# Shaping a minibinder against a TonB C-terminal domain

We begin with a 63-residue minibinder that lays its third strand alongside a strand of the target and rests a helix beside that pairing. The target is a TonB C-terminal domain-containing protein from Verrucomicrobiota, possibly just one domain of it. Every structure and every effect on binding here comes from computation, not experiment.

Here is the target: MGRYKKMISDAIGSRWYYYVRQDMSLLNVGTLRVSFVVRQDGKIEQLKVLENTSNESFASCSVRAISDAEIPRIPPELVPLLEGGRIEIEYSFTILGN

And here is the starting binder: QRKNGYYRVIVPAETFKDKGDGNIYYLEIRFSFYVPKNLSEEERKKYKKILKENFGEFEEEEQ

Co-folded model of the target and the binder:
Amino acid sequence: MGRYKKMISDAIGSRWYYYVRQDMSLLNVGTLRVSFVVRQDGKIEQLKVLENTSNESFASCSVRAISDAEIPRIPPELVPLLEGGRIEIEYSFTILGN
Amino acid sequence: QRKNGYYRVIVPAETFKDKGDGNIYYLEIRFSFYVPKNLSEEERKKYKKILKENFGEFEEEEQ
Repeated sequence: MGRYKKMISDAIGSRWYYYVRQDMSLLNVGTLRVSFVVRQDGKIEQLKVLENTSNESFASCSVRAISDAEIPRIPPELVPLLEGGRIEIEYSFTILGN
Repeated sequence: QRKNGYYRVIVPAETFKDKGDGNIYYLEIRFSFYVPKNLSEEERKKYKKILKENFGEFEEEEQ
């Protein structure tokens, strides 16, 4: 079991799902792929949309979810092992229709 | 090789399906970060334990 992996997954995934359900009528099916960096204190940097096969509302909704997520700080025991004390993330969000 | 002094570690993407109001959802995550190459065997065992506890199974990629 990956403890920090699960924490980030839950923080972003639950907020994304909540936002998606609120705006569902505005969203097209498709895939959004984004990248960002998590700093030691849990703050996000360098958020970029890499690919989007859906609409702009999907991207806005998903980027907002990432930006608003309360990502836990990187565990102190992990930080000295990471070059620059940072973690790079690529996150893909896909909605398929009926 | 010790050209840059670090290895890139890749944690496999997590995939799941979630059925809501008639839609299917997939969320995939891929973590990556760099760890030092030049560790003693004892230090290497320690870092792998810490990485596994925090990320589970992972792959090391030569840089």

Binder residues 24, 26, 28, 30 and 32 form backbone hydrogen bonds with the target strand, from L96 back to E88. Between them, Y25, L27, I29 and F31 point toward that strand and the target's first helix. The binder's helix meets target Y4, L78 and L81.

Each candidate makes two swaps in the best design so far, which we call the template.

## 1. I29L and F31Y

Binder I29 touches target S9 and Y91, while F31 sits among target K5, I8, I87 and I89. The prediction places this pair of swaps below the template.

Leucine keeps the same partners. Tyrosine hydrogen-bonds to the target K5 backbone but loses I87. Its hydroxyl may suit this greasy site poorly, though either swap could be responsible.

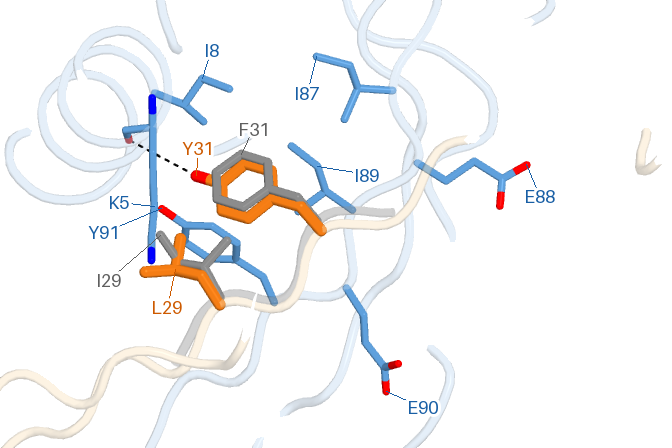
F31Y and I29L, with old side chains gray, new ones orange, and target residues including K5, I8, I89 and Y91 blue. Here and below, any dashes link polar atoms that lie close in one sampled model; the discussion ignores those that don't recur across predictions.

## 2. N23S and S32G

Binder N23 rests on target I95, and S32 bonds to target E88 through backbone and side chain. The computed verdict is that these swaps destabilize binding.

Serine 23 finds no lasting partner, and glycine keeps only the backbone bond. Both remove a contact, and flexible glycine may also loosen the strand.

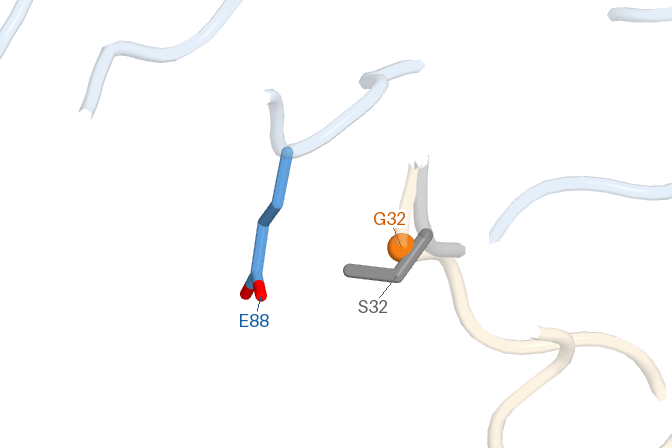
S32G beside target E88.

## 3. F33V and P36Y

Binder F33 lies against target L82 and I87, while P36 just grazes target L81. Once both swaps are in, affinity is expected to be lower.

Tyrosine spreads over target P80 through E83 and gains a backbone bond to L81, but valine hardly reaches I87. The added contact may not repay the loss of the phenyl ring.

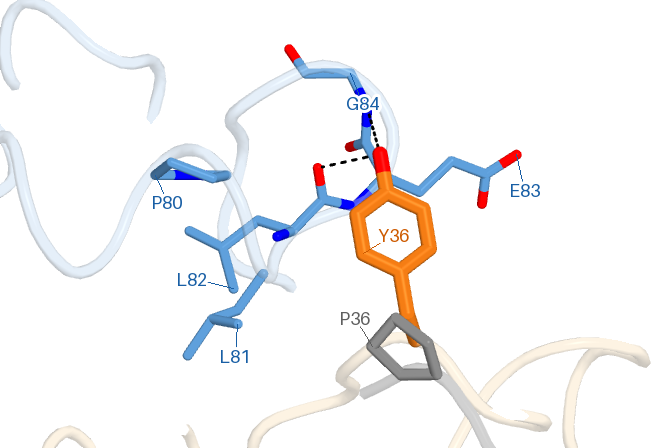
P36Y near target P80 through G84, with the old binder laid onto the new pose.

## 4. I50L and N54L

In the binder's helix, I50 touches target E77, L78 and L81. N54 meets target Y4 and L78, with backbone bonds to R3, Y4 and K5. This candidate probably binds better, the model says, and it becomes the template.

L54 keeps those contacts and adds target P75, while L50 releases L81. Binder E53 gains a salt bridge to target R3. Replacing a polar amide with leucine plausibly suits this nonpolar patch, although neither swap is tested alone.

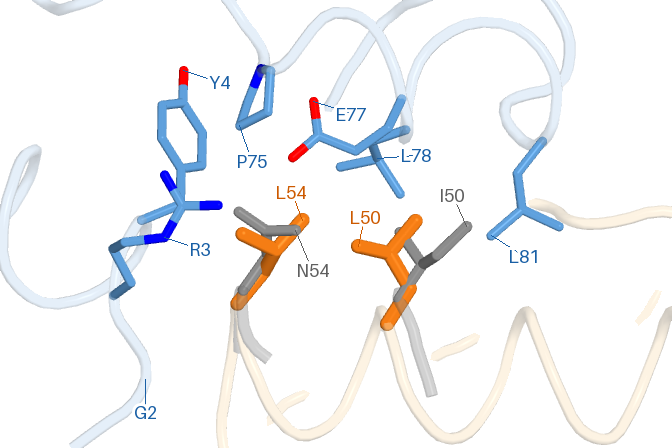
N54L and I50L among target Y4, P75, E77, L78 and L81.

## 5. I24V and Y25L

Binder I24 pairs with the backbone of target L96, and Y25 nestles among target W16, Y17, M24 and I95. By the prediction, these swaps probably impair binding.

The pairing survives, and leucine even adds target V20, though binder F55 loses a bond to the target K5 backbone. The local contacts do not explain the result.

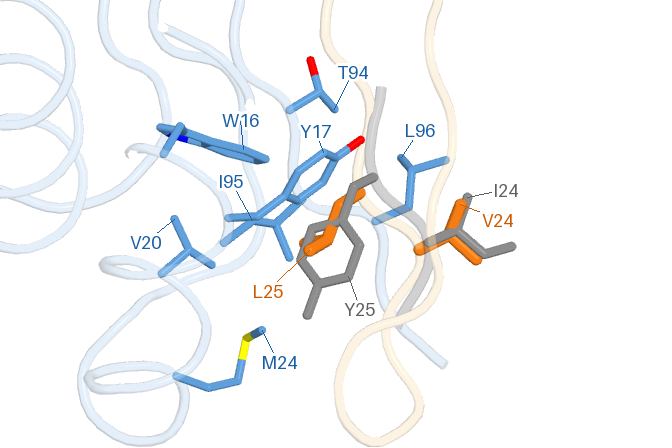
Y25L and I24V near target W16, Y17, M24, I95 and L96.

## 6. G22Q and Y25T

Binder G22 makes a backbone hydrogen bond to target N98, and Y25 spans from the target helix to I95. In modelled binding, this candidate underperforms the template.

Glutamine only brushes N98. Threonine keeps target W16 and I95 but loses Y17 and M24, suggesting that it is too short to fill the site.

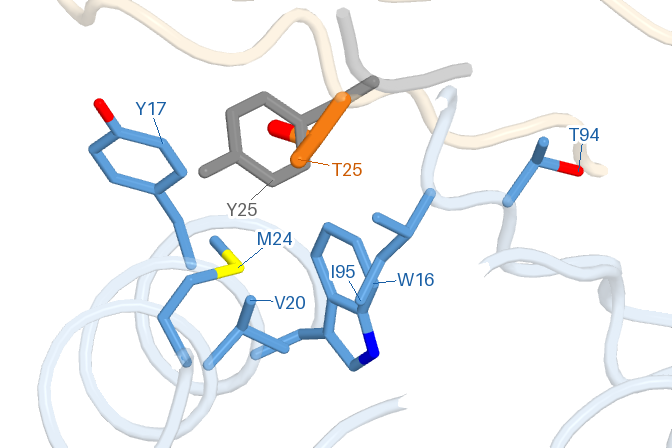
Y25T near target W16, Y17, M24 and I95.

## 7. N23L and Y26T

Binder N23 touches target I95, while Y26 leans on target T94 and pairs with its backbone. The calculation puts this candidate above the template, so both swaps carry forward.

Leucine still meets I95, threonine keeps the backbone bond, and binder L27 and F55 pick up target Y17 and I87, respectively. Leucine may be the better match for nonpolar I95, and threonine's preference for strands could also help.

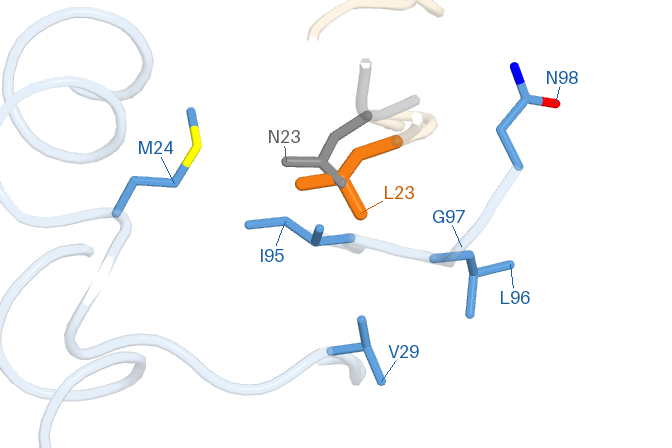
N23L near target M24, V29 and I95.

## 8. E14R and K19S

Binder E14 now touches target M1 and forms a salt bridge with K5, while K19 scarcely reaches target N98. The predicted effect on binding is destabilizing.

Neither new residue holds a contact, and binder F16 slips off target M1 and S9. A likely cause is charge reversal, since arginine would repel the lysine that glutamate attracts.

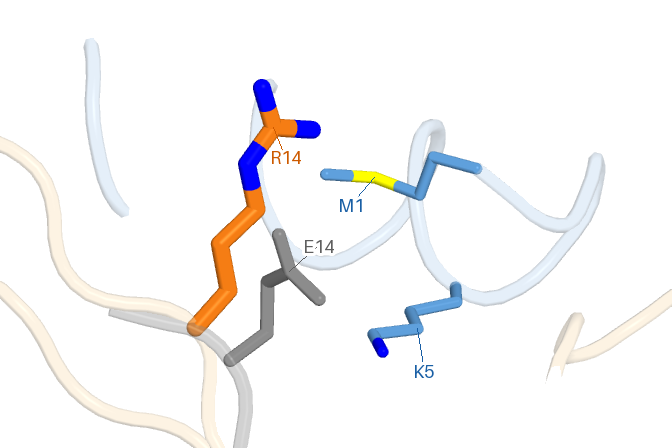
E14R beside target M1 and K5.

## 9. L27Y and P36V

Binder L27 sits among target W16, Y17, Y91 and F93, and P36 skims target L81. With these swaps in place, computed affinity drops.

Tyrosine trades target Y17 for G13. Valine, which has the backbone NH that proline lacks, bonds to L81 and rests against it. Perhaps tyrosine is too bulky here, or the proline helps shape the binder.

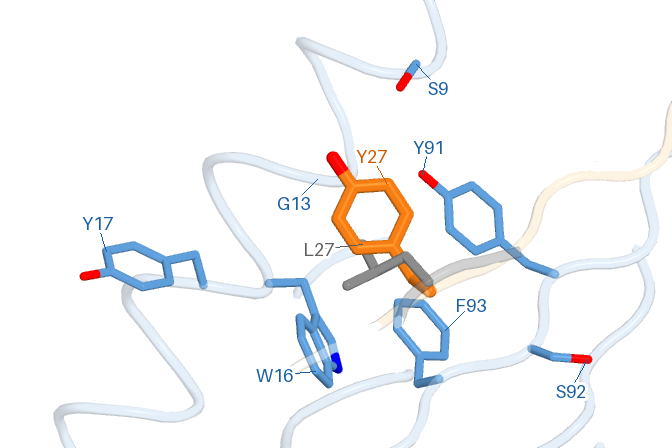
L27Y among target G13, W16, Y17, Y91 and F93.

## 10. F31Y and F55D

Binder F31 contacts target K5, I8, I87 and I89, and F55 contacts target Y4, L78 and I87. This candidate is predicted to bind far worse.

The model finds no reliable placement, so we cannot read new contacts. Burying aspartate in a hydrophobic patch should be costly, but F31Y may contribute too.

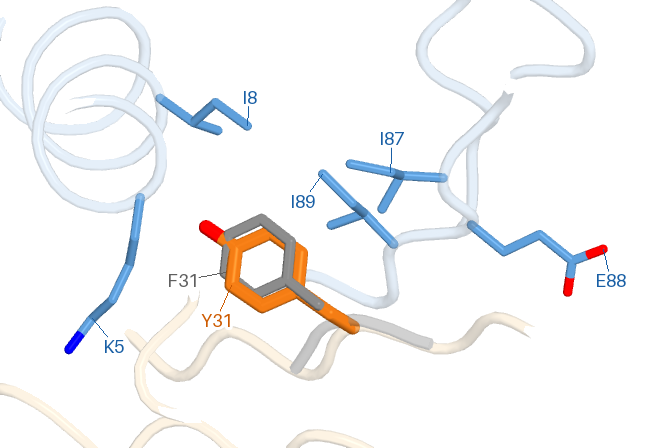
F31Y with target K5, I8, I87 and I89.

## 11. Y6H and G22Y

Binder Y6 rests on target E83, and G22 shares a backbone bond with target N98. These swaps probably weaken binding, according to the model.

Histidine keeps E83. Tyrosine reaches target M24, but the N98 bond disappears and binder Y25 loses target I95. The loop may need glycine's flexibility, which would also fit the G22Q candidate.

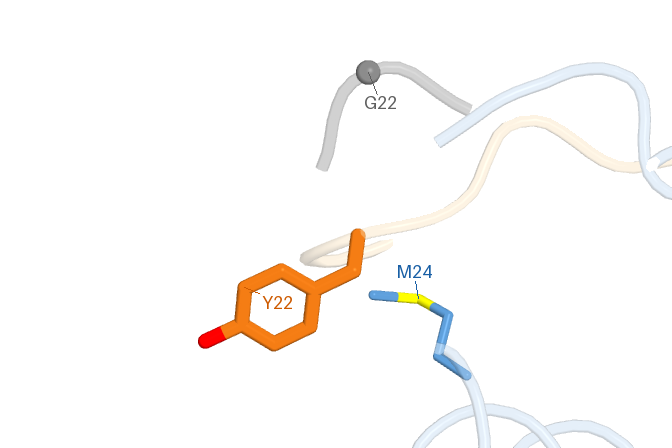
G22Y beside target M24, with the old binder laid onto the new pose.

## 12. Y25F and F55L

Binder Y25 touches target W16, Y17, M24 and I95, while F55 bridges target Y4, L78 and I87. Predicted binding falls far short of the template's.

Phenylalanine 25 exchanges target Y17 for V20, and leucine 55 retains only Y4. The underfilled site at 55 looks like the larger problem, though this pair alone cannot establish that.

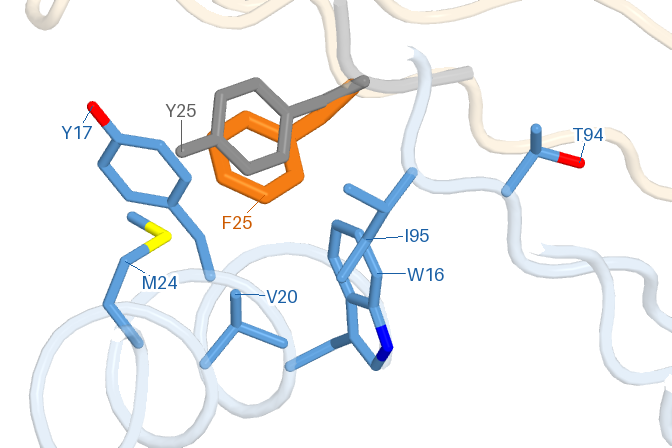
Y25F near target W16, Y17, V20, M24 and I95.

## 13. Y25F and L27E

Binder Y25 and L27 share target W16 and Y17, with L27 also reaching Y91 and F93. The calculation places this candidate about level with the template, which stays.

F25 keeps tyrosine's partners and adds target V20. Glutamate loses Y17 and F93 but hydrogen-bonds to Y91, perhaps in compensation. Since Y25F is tolerated here, suspicion for the previous result falls on F55L.

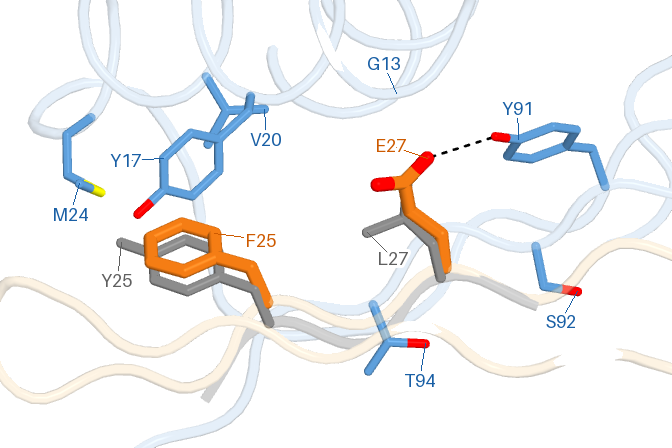
Y25F and L27E near target Y17, V20, M24 and Y91.

## 14. Y25V and F55L

Again we start from binder Y25 against target W16, Y17, M24 and I95, and F55 against target Y4, L78 and I87. The computed verdict is strongly destabilizing for binding.

Valine holds only W16, and leucine only Y4. Shrinking both rings probably leaves two separate hydrophobic sites poorly filled.

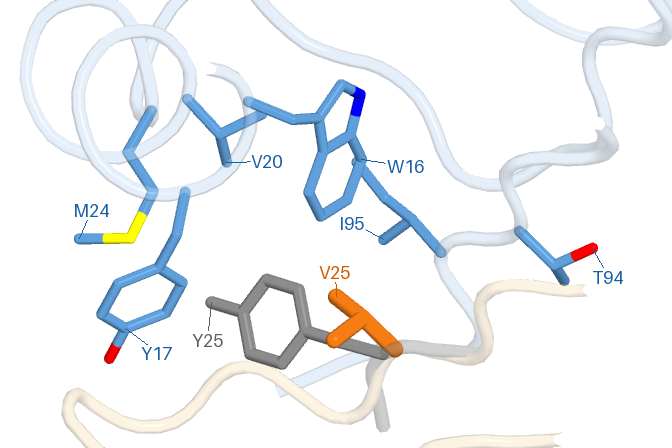
Y25V near target W16, Y17, M24 and I95.

## 15. F16W and F55Y

Binder F16 covers target M1 and S9, and F55 sits by target Y4, L78 and I87. Once both rings are enlarged, expected affinity is much lower.

Tryptophan shifts to target Y17, and binder E14 loses its salt bridge. Tyrosine keeps phenylalanine's partners, so the contacts show no fault at 55. A buried hydroxyl, disruption around position 16, or both could be responsible.

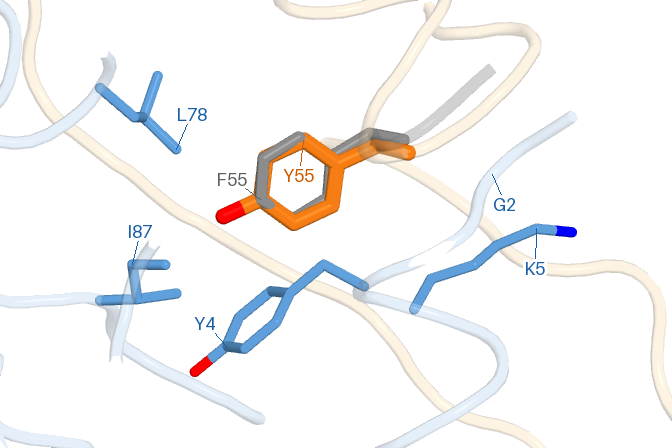
F55Y among target Y4, K5, L78 and I87.

## 16. F55L and G56E

Binder F55 meets target Y4, L78 and I87, while its neighbor G56 lightly brushes target G2. The model suggests that this candidate binds far worse.

Glutamate bonds to the backbone of target M1 and G2, but leucine leaves the hydrophobic patch. New polar bonds at the chain's end apparently cannot replace that packing.

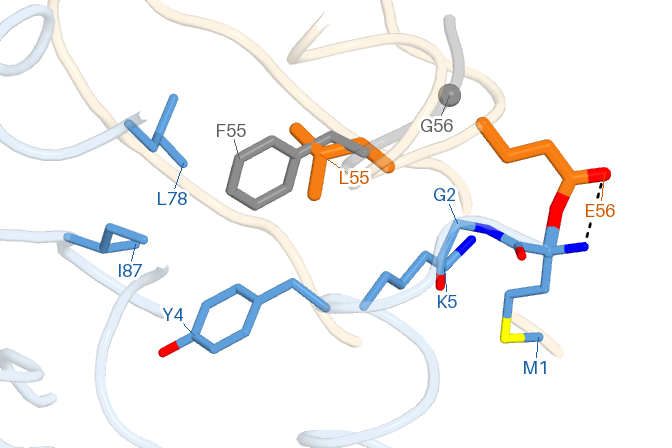
F55L and G56E near target M1, G2, Y4, L78 and I87.

## 17. E14G and L23F

Binder E14 touches target M1 and pairs its charge with K5, and L23 lies on target I95. The prediction is that these swaps probably impair binding.

Phenylalanine adds target M24 and G97, while glycine gives up the salt bridge. As with E14R, losing that attraction is a plausible cause.

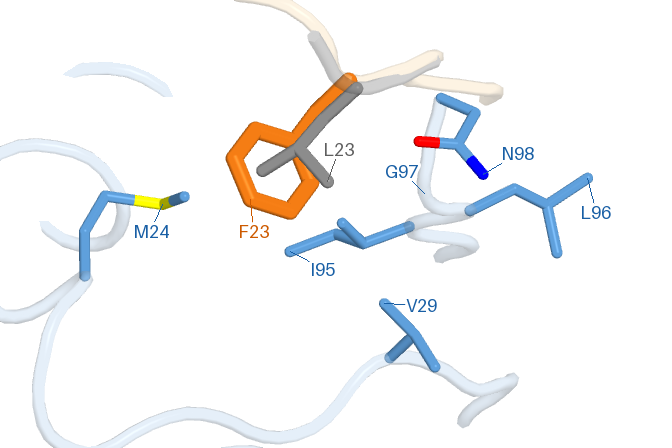
L23F near target M24, I95 and G97.

## 18. E53Q and F55S

Binder E53 holds target R3 by a backbone bond and a salt bridge, and F55 lies against target Y4, L78 and I87. Modelled binding underperforms the template by a wide margin.

Both new residues make only glancing contact near the target's N terminus. Removing the charge and the ring together probably unseats this end of the binder's helix.

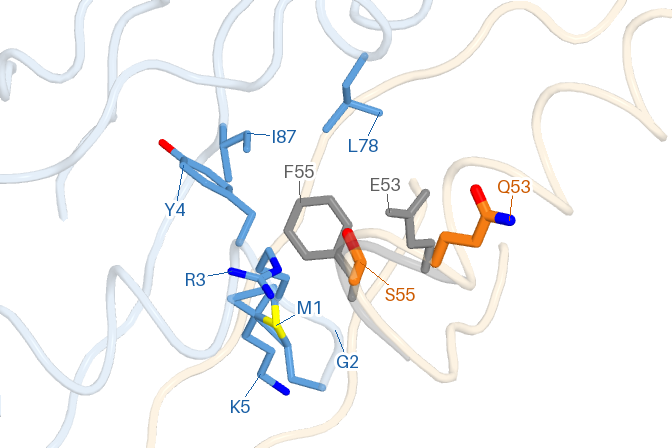
F55S and E53Q near target R3, Y4, L78 and I87.

## 19. E28K and F31I

Binder E28 pairs with the backbone of target S92, and F31 touches target K5, I8, I87 and I89. The prediction ranks this candidate above the template, and both swaps are kept.

Lysine preserves the backbone bond. Isoleucine touches just K5 and I89, but binder I29 now reaches target I8, and F55 regains its bond to the K5 backbone. A smaller, strand-favoring side chain may let its neighbors settle, though the charge change at 28 could matter too.

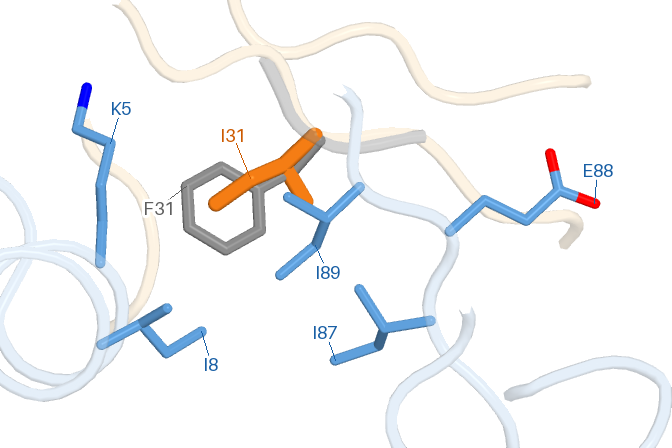
F31I among target K5, I8, I87 and I89.

## What this target wants

Candidate 19 is the best design overall, carrying N23L, Y26T, E28K, F31I, I50L and N54L. It is predicted to bind far better than the start, with a confidently modelled interface.

Here is its sequence: QRKNGYYRVIVPAETFKDKGDGLIYTLKIRISFYVPKNLSEEERKKYKKLLKELFGEFEEEEQ

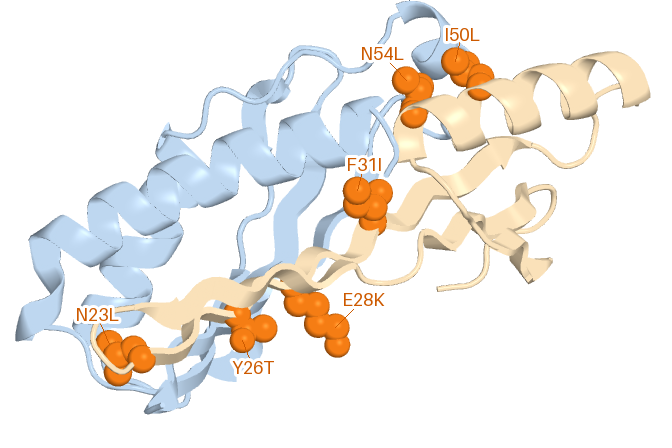
The final complex, with the target pale blue, the binder pale orange, and side chains that differ from the start as orange spheres.

Because the swaps come in pairs, lessons about single positions are inferences. The predictions favor a binder strand paired along target E88 to L96, with mostly hydrophobic side chains facing the target helix. On the binder, that means leucine at 23, an aromatic ring at 25, isoleucine at 29 and 31, and phenylalanine at 33. Leucine suits 27, although glutamate is tolerated alongside Y25F.

In the binder's helix, they favor leucines at 50 and 54 and, above all, phenylalanine at 55 against target Y4, L78 and I87. Every candidate that replaces it fares far worse in the model. Around the edges, they favor binder glutamates at 14 and 53, facing target K5 and R3, and glycine in the loop at 22.

They disfavor nonaromatic replacements at 25, tyrosine at 27 or 31, and the loss of those salt bridges. They also warn against trading hydrophobic packing in the core for extra contacts at the rim.